# Editing a nanobody against a cyclophilin-like protein

The target is a cyclophilin TM1367-like domain-containing protein from the TACK group.

Target sequence: MPYRVELEFSGGVRAVCVLGDVDELEKLVEKSPFKSEANRWGEEIYFELPVKLGLKGERTLMEVGEVAYWPEGNSLCLFFGPTPMSKGDKPVAYSDVKPLGRVVEGLEKLGKVKDGEEITIRVMKT

Starting nanobody, numbered sequentially along its chain: QVQLVESGGGSVQAGGSLRLSCAASGSLSSLARVGWFRQAPGKEREGVAALSIRHGRTYYANSVKGRFTVSLDNAKNTVYLQMNSLKPEDTALYYCAADSKPRILNLRPSSYKYWGQGTQVTVSA

Here is the predicted structure of the unmutated complex.
Amino acid sequence: MPYRVELEFSGGVRAVCVLGDVDELEKLVEKSPFKSEANRWGEEIYFELPVKLGLKGERTLMEVGEVAYWPEGNSLCLFFGPTPMSKGDKPVAYSDVKPLGRVVEGLEKLGKVKDGEEITIRVMKT
Amino acid sequence: QVQLVESGGGSVQAGGSLRLSCAASGSLSSLARVGWFRQAPGKEREGVAALSIRHGRTYYANSVKGRFTVSLDNAKNTVYLQMNSLKPEDTALYYCAADSKPRILNLRPSSYKYWGQGTQVTVSA
């Protein structure tokens, strides 16, 4: 996983994601560090990115712990359980997303993140 | 800065129709979402309908589904709320609200930054 994303939520939660070798992610490295705002949608957190990645969405059915790009909202999404569109235990995105990687630290604490929390995001190539 | 101006309010008998307009100063393309809200005297402000500017998706409160339709006219830089089959309980001050953040559609007032001053709708029995 050639990209690492570190998230610090203003409420004290910290999370780390590892993302695959997707060239467009370099745009985030160039903007790092940046701030954004957490949005809660069931057991999903998403936040707007400072640049468009230009990636197309592929699917809505996700696994717990997946990280994806949501083109409609120009956002990075962290899925940690069911969303309002879920019919069972698996997360379902609002509309098609591009899977990018997984949460590797802090997954179990994401449920404590409140809607509207400030996020400091660091993105680096590994 | 975005300014929103509602119009089209008025008095109508139960079963009637009204169309509200929300005109934006500047381009709607700088916005991501528009919502309609209403407040009756002594009650909390409640969400009625929302629309995604980019995708045209809509979301409605259960109390208005099938009766109200939110729509967009890009050429006129205006969002509409078509209200059909009006009931006395639809009487309220109706607000247009908007936000530039591309969020999943919702009817929470705190999710919207820009607000109009409202237009009165009165529905008599």

Every structure and binding outcome here is predicted from modelled complexes, not measured.

## 1. What does R57->F do in the binder's CDR2?

Result: Predicted binding is much weaker. R57 rests against target Y94 and hydrogen bonds to its backbone. Phenylalanine's side chain cannot make that bond, a plausible cause, although the variant has no reliable pose to inspect.

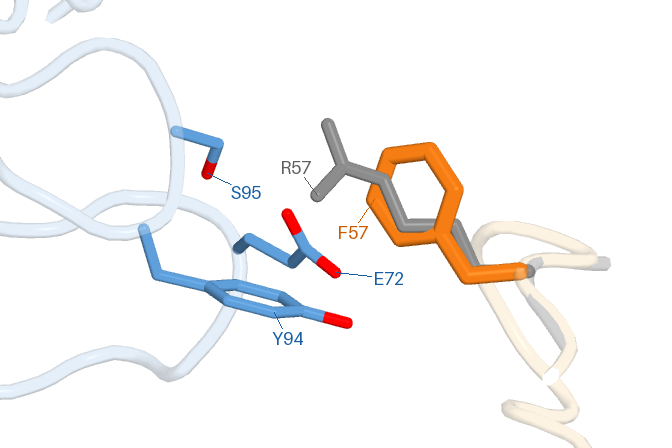
R57->F laid onto the earlier pose, with the old side chain gray, the new one orange, and target E72, Y94 and S95 blue. These views use one predicted model apiece and draw its polar contacts as dashes; the text goes by what most predictions agree on, which may be fewer bonds.

## 2. How does H55->R fare in the same loop?

Result: The modelled interface deteriorates. H55 lies against target E72, so a positive arginine might seem a natural partner. Yet the variant's placement is uncertain, suggesting that charge cannot substitute for the fit of a compact ring.

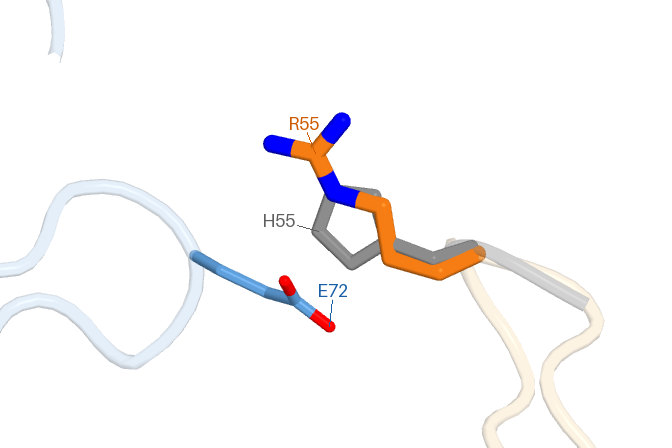
H55->R beside target E72.

## 3. What happens with I104->W in CDR3?

Result: The edit is expected to reduce affinity sharply. I104 nestles among target aromatics W41, Y46, W70 and Y94, and its backbone hydrogen bonds to Y46. Tryptophan yields no dependable pose, perhaps because its rigid rings are too bulky for this pocket.

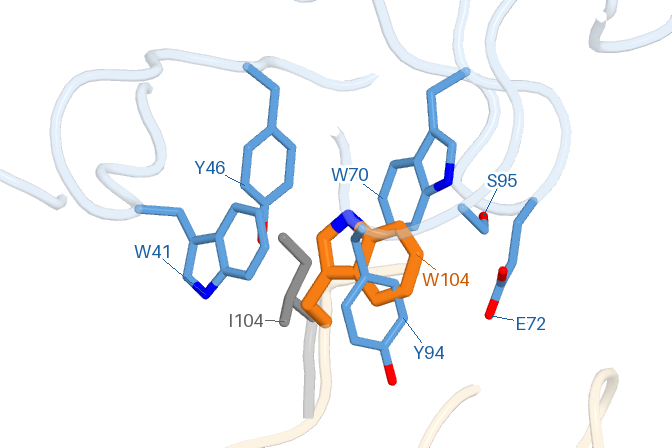
I104->W laid onto the earlier pose, among target W41, Y46, W70 and Y94.

## 4. What about R103->T next door?

Result: The modelled interface deteriorates severely. R103 makes a hydrogen bond to target N39 and a salt bridge with target D115. Short, neutral threonine probably replaces neither, and the variant cannot be placed with confidence.

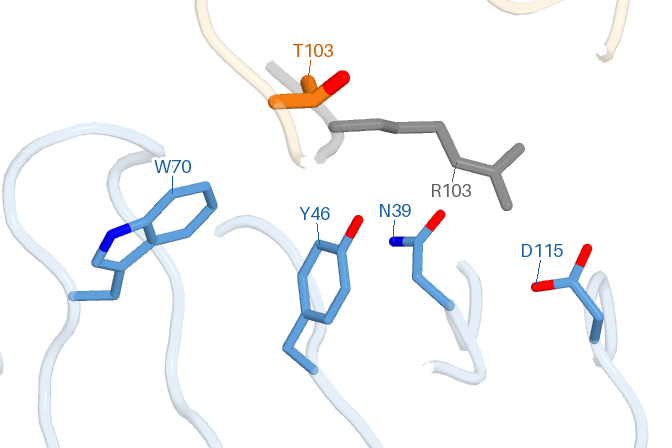
R103->T with target N39, Y46, W70 and D115.

## 5. Where does L105->N lead?

Result: Predicted binding is weaker. Binder L105 only grazes target Y94, yet with asparagine the pose becomes uncertain. A polar amide may suit this aromatic edge less well than leucine does.

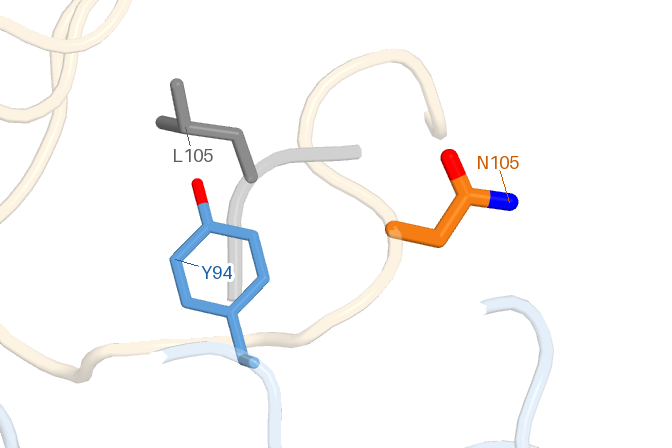
L105->N laid onto the earlier pose, near target Y94.

## 6. What do S52->V and I104->P do together?

Result: The pair is expected to reduce affinity greatly. Binder S52, in CDR2, brushes target E72, while I104 occupies the aromatic pocket. Proline lacks a backbone NH and restricts the loop, so it could disrupt the bond to target Y46. With paired edits and no trustworthy pose, the blame stays unassigned.

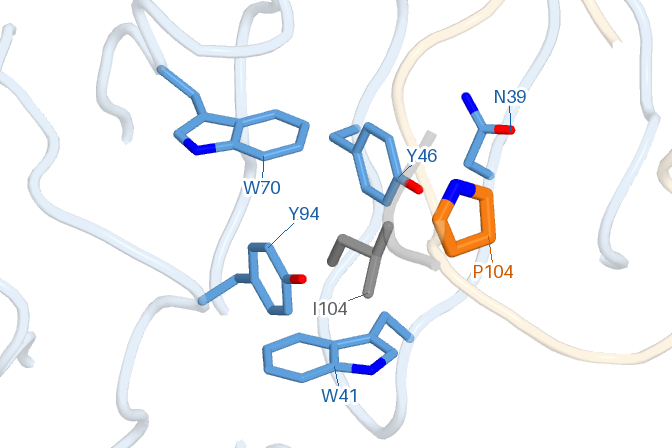
I104->P laid onto the earlier pose, among target W41, Y46, W70 and Y94.

## 7. How does S100->E play out in CDR3?

Result: Predicted binding is stronger, and this variant replaces the start as the current lead. Neither serine nor glutamate touches the target consistently here, so the contacts do not explain the gain.

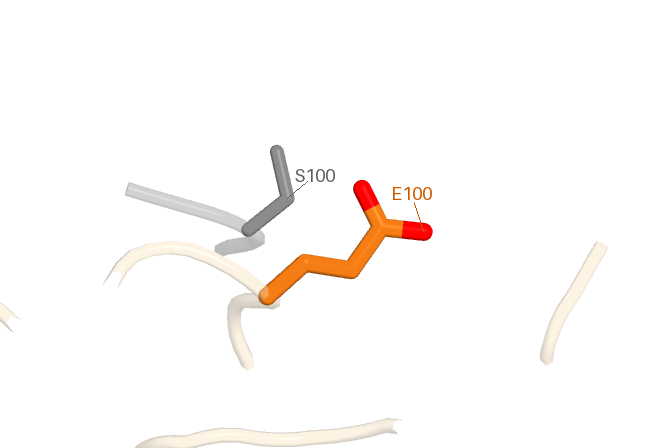
S100->E, with no target residue close enough to draw.

## 8. What comes of pairing I104->V with L105->Y?

Result: The modelled interface deteriorates badly. Valine offers the target's aromatic pocket less surface than isoleucine, while tyrosine adds bulk where leucine skims target Y94. Either could be responsible, and no clear pose emerges.

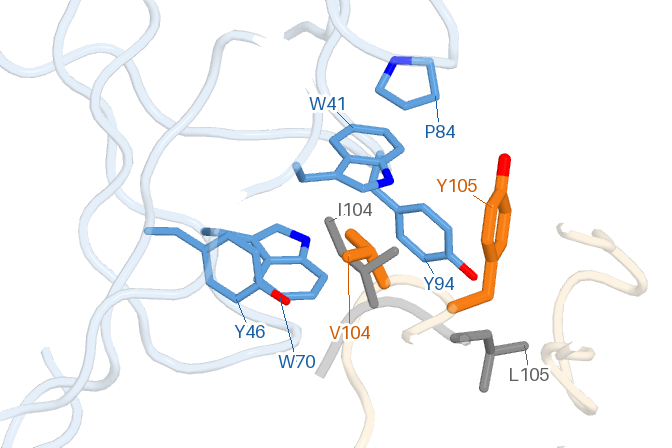
I104->V and L105->Y with target W41, Y46, W70, P84 and Y94.

## 9. What does L105->F do alone?

Result: Predicted binding is far weaker. Leucine's light touch on target Y94 gives way to equally faint contact with W41 and Y46, and the binder shifts. Binder H55 gains a hydrogen bond to target E72, and binder R54 moves away from the like charge of target K52. Both look helpful, so the contacts leave the loss unexplained.

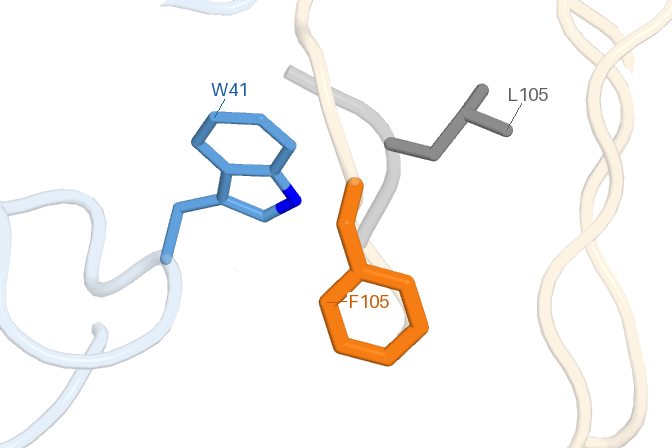
L105->F near target W41, with the old binder laid onto the new pose.

## 10. How do A32->Y and I104->M fare together?

Result: The modelled interface improves, and both edits join the current lead. In CDR1, Y32 hydrogen bonds to target E72, where alanine had no stable contact. M104 keeps isoleucine's aromatic partners and backbone bond and also reaches target E44, perhaps because its flexible chain adapts to the pocket.

The pose shifts too. Binder R54 leaves target K52 to pack and form a salt bridge with target E72, which also gains a hydrogen bond from binder H55. Binder R57 gives up a salt bridge to E72 and its packing against target Y94. Neither edit can be credited alone.

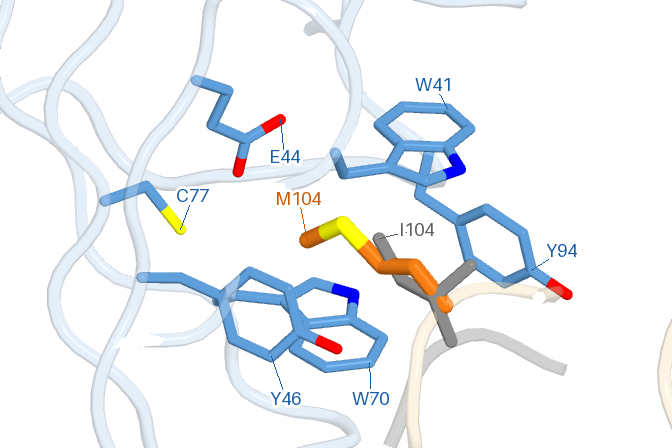
I104->M among target W41, E44, Y46, W70, C77 and Y94.

## 11. What follows from R33->N in CDR1?

Result: The edit is expected to enhance affinity and is carried forward. R33 has no lasting target contact, whereas N33 just reaches target Y94. Meanwhile, binder R103 loses its hydrogen bond to target N39. These changes do not readily account for the improvement.

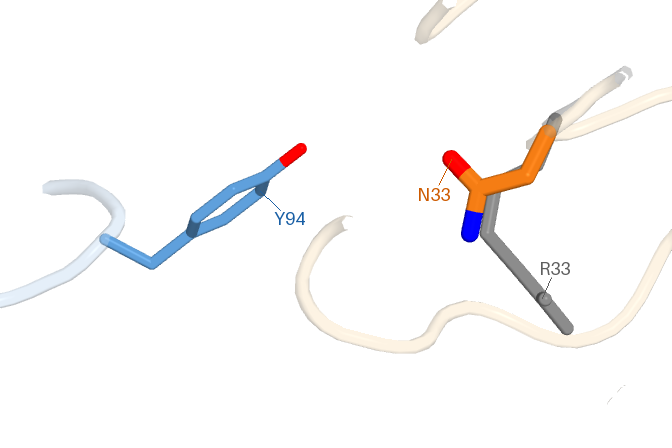
R33->N near target Y94.

## 12. What is the effect of S52->F?

Result: Predicted binding is much weaker. In the current lead, S52 lightly touches target Y94, and phenylalanine adds only a glancing contact with E72. Binder R57 regains packing against Y94, but binder R54 loses its packing on E72, and binder H55 loses both its E72 hydrogen bond and its Y94 packing. The large ring probably displaces its CDR2 neighbors.

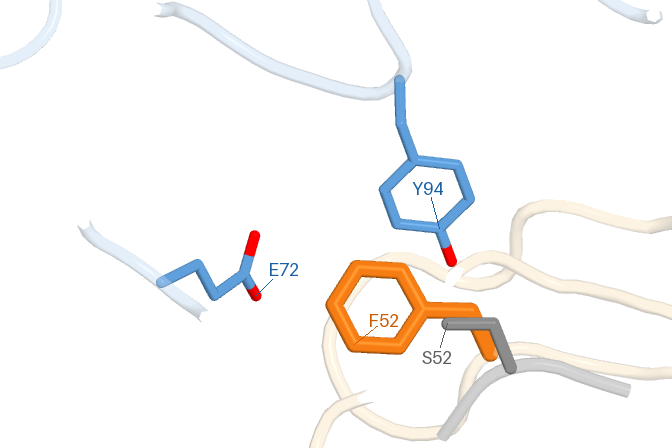
S52->F with target E72 and Y94.

## 13. How does L105->F behave in the current lead?

Result: The modelled interface deteriorates. L105 now sits against target Y94 and makes a backbone hydrogen bond to target W41. Phenylalanine keeps both and adds packing on W41, while binder Y32 gains contact with Y94. Nothing here explains the decline, a reminder that extra contacts need not mean a better fit.

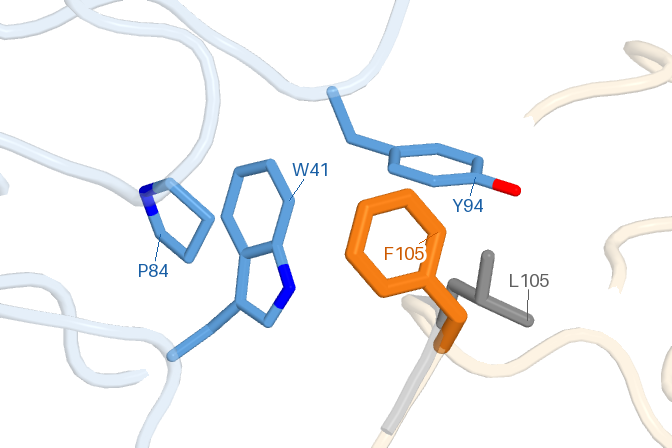
L105->F with target W41, P84 and Y94.

## 14. What happens when S52->L accompanies S110->T?

Result: A large reduction in affinity is expected. L52 presses against target Y94 and binder Y32 against target E72, while T110 in CDR3 loses serine's faint contact with target D115. Binder R54 and H55 lose the same interactions as in step 12. That points to crowding at position 52, though this step does not isolate it.

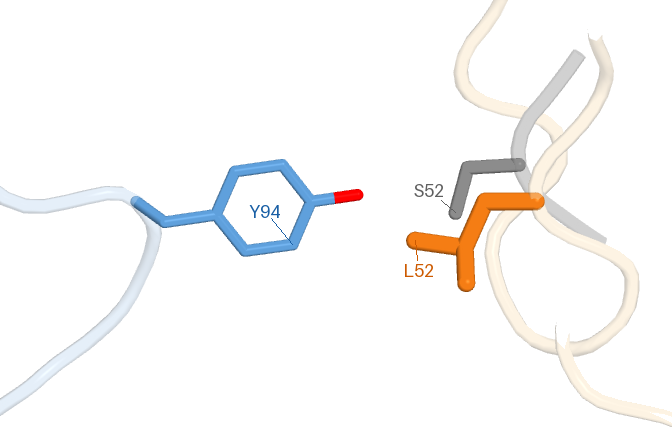
S52->L beside target Y94.

## 15. What does R108->E do in CDR3?

Result: Predicted binding is essentially unchanged, so the current lead keeps arginine. R108 hydrogen bonds to the backbone of target R40 and lies against target D115 in a salt bridge. Glutamate makes no persistent contact, suggesting that those interactions bring little net benefit.

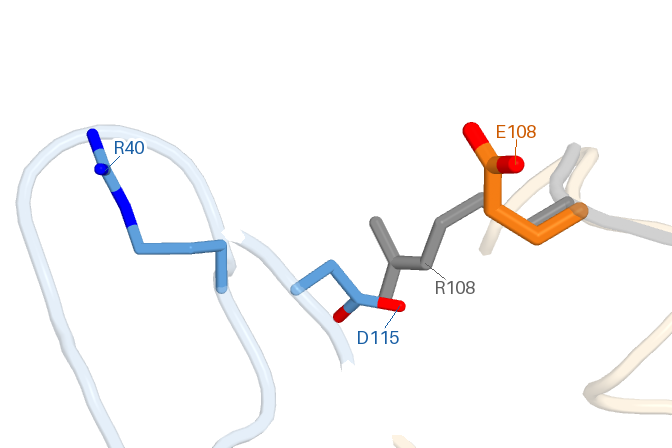
R108->E with target R40 and D115.

## What this target wants from a binder

The best design comes from step 11 and carries A32->Y, R33->N, S100->E and I104->M. Its predicted binding is far stronger than the starting nanobody's.

Final sequence: QVQLVESGGGSVQAGGSLRLSCAASGSLSSLYNVGWFRQAPGKEREGVAALSIRHGRTYYANSVKGRFTVSLDNAKNTVYLQMNSLKPEDTALYYCAADEKPRMLNLRPSSYKYWGQGTQVTVSA

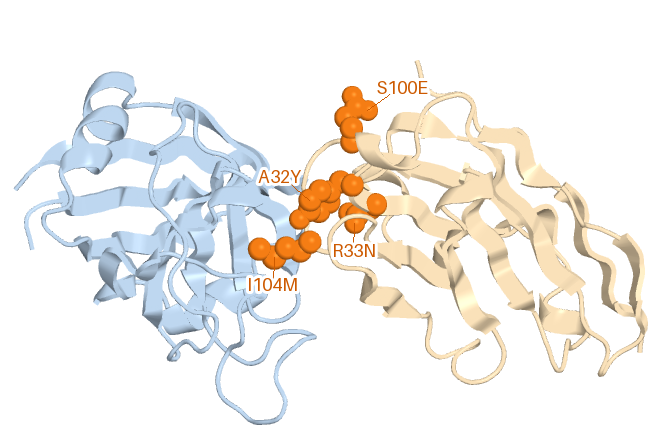
The final complex, with the target pale blue, the binder pale orange and side chains that differ from the start as orange spheres.

The predictions favor a medium-sized hydrophobic side chain at binder position 104, seated among target W41, Y46, W70 and Y94. Methionine serves in the best design, though it is only tested alongside Y32. Leucine is preferred at 105, and backbone hydrogen bonds from these positions tie CDR3 to target Y46 and W41.

They also favor hydrogen bond donors and positive charge around target E72, supplied by binder Y32, R54 and H55. Binder R57 bonds to the backbone of target Y94 and rests against target M85, and a small serine at binder position 52 appears to leave room for this arrangement. Binder E100 and N33 help for unclear reasons, while position 108 tolerates a charge reversal.

The modelled outcomes argue against tryptophan at binder position 104, asparagine or phenylalanine at 105, bulk at 52, arginine at 55 and phenylalanine at 57. Threonine at 103 is costly too, at least in the starting design. Proline and valine at 104 and tyrosine at 105 are suspect, but appear only in paired edits.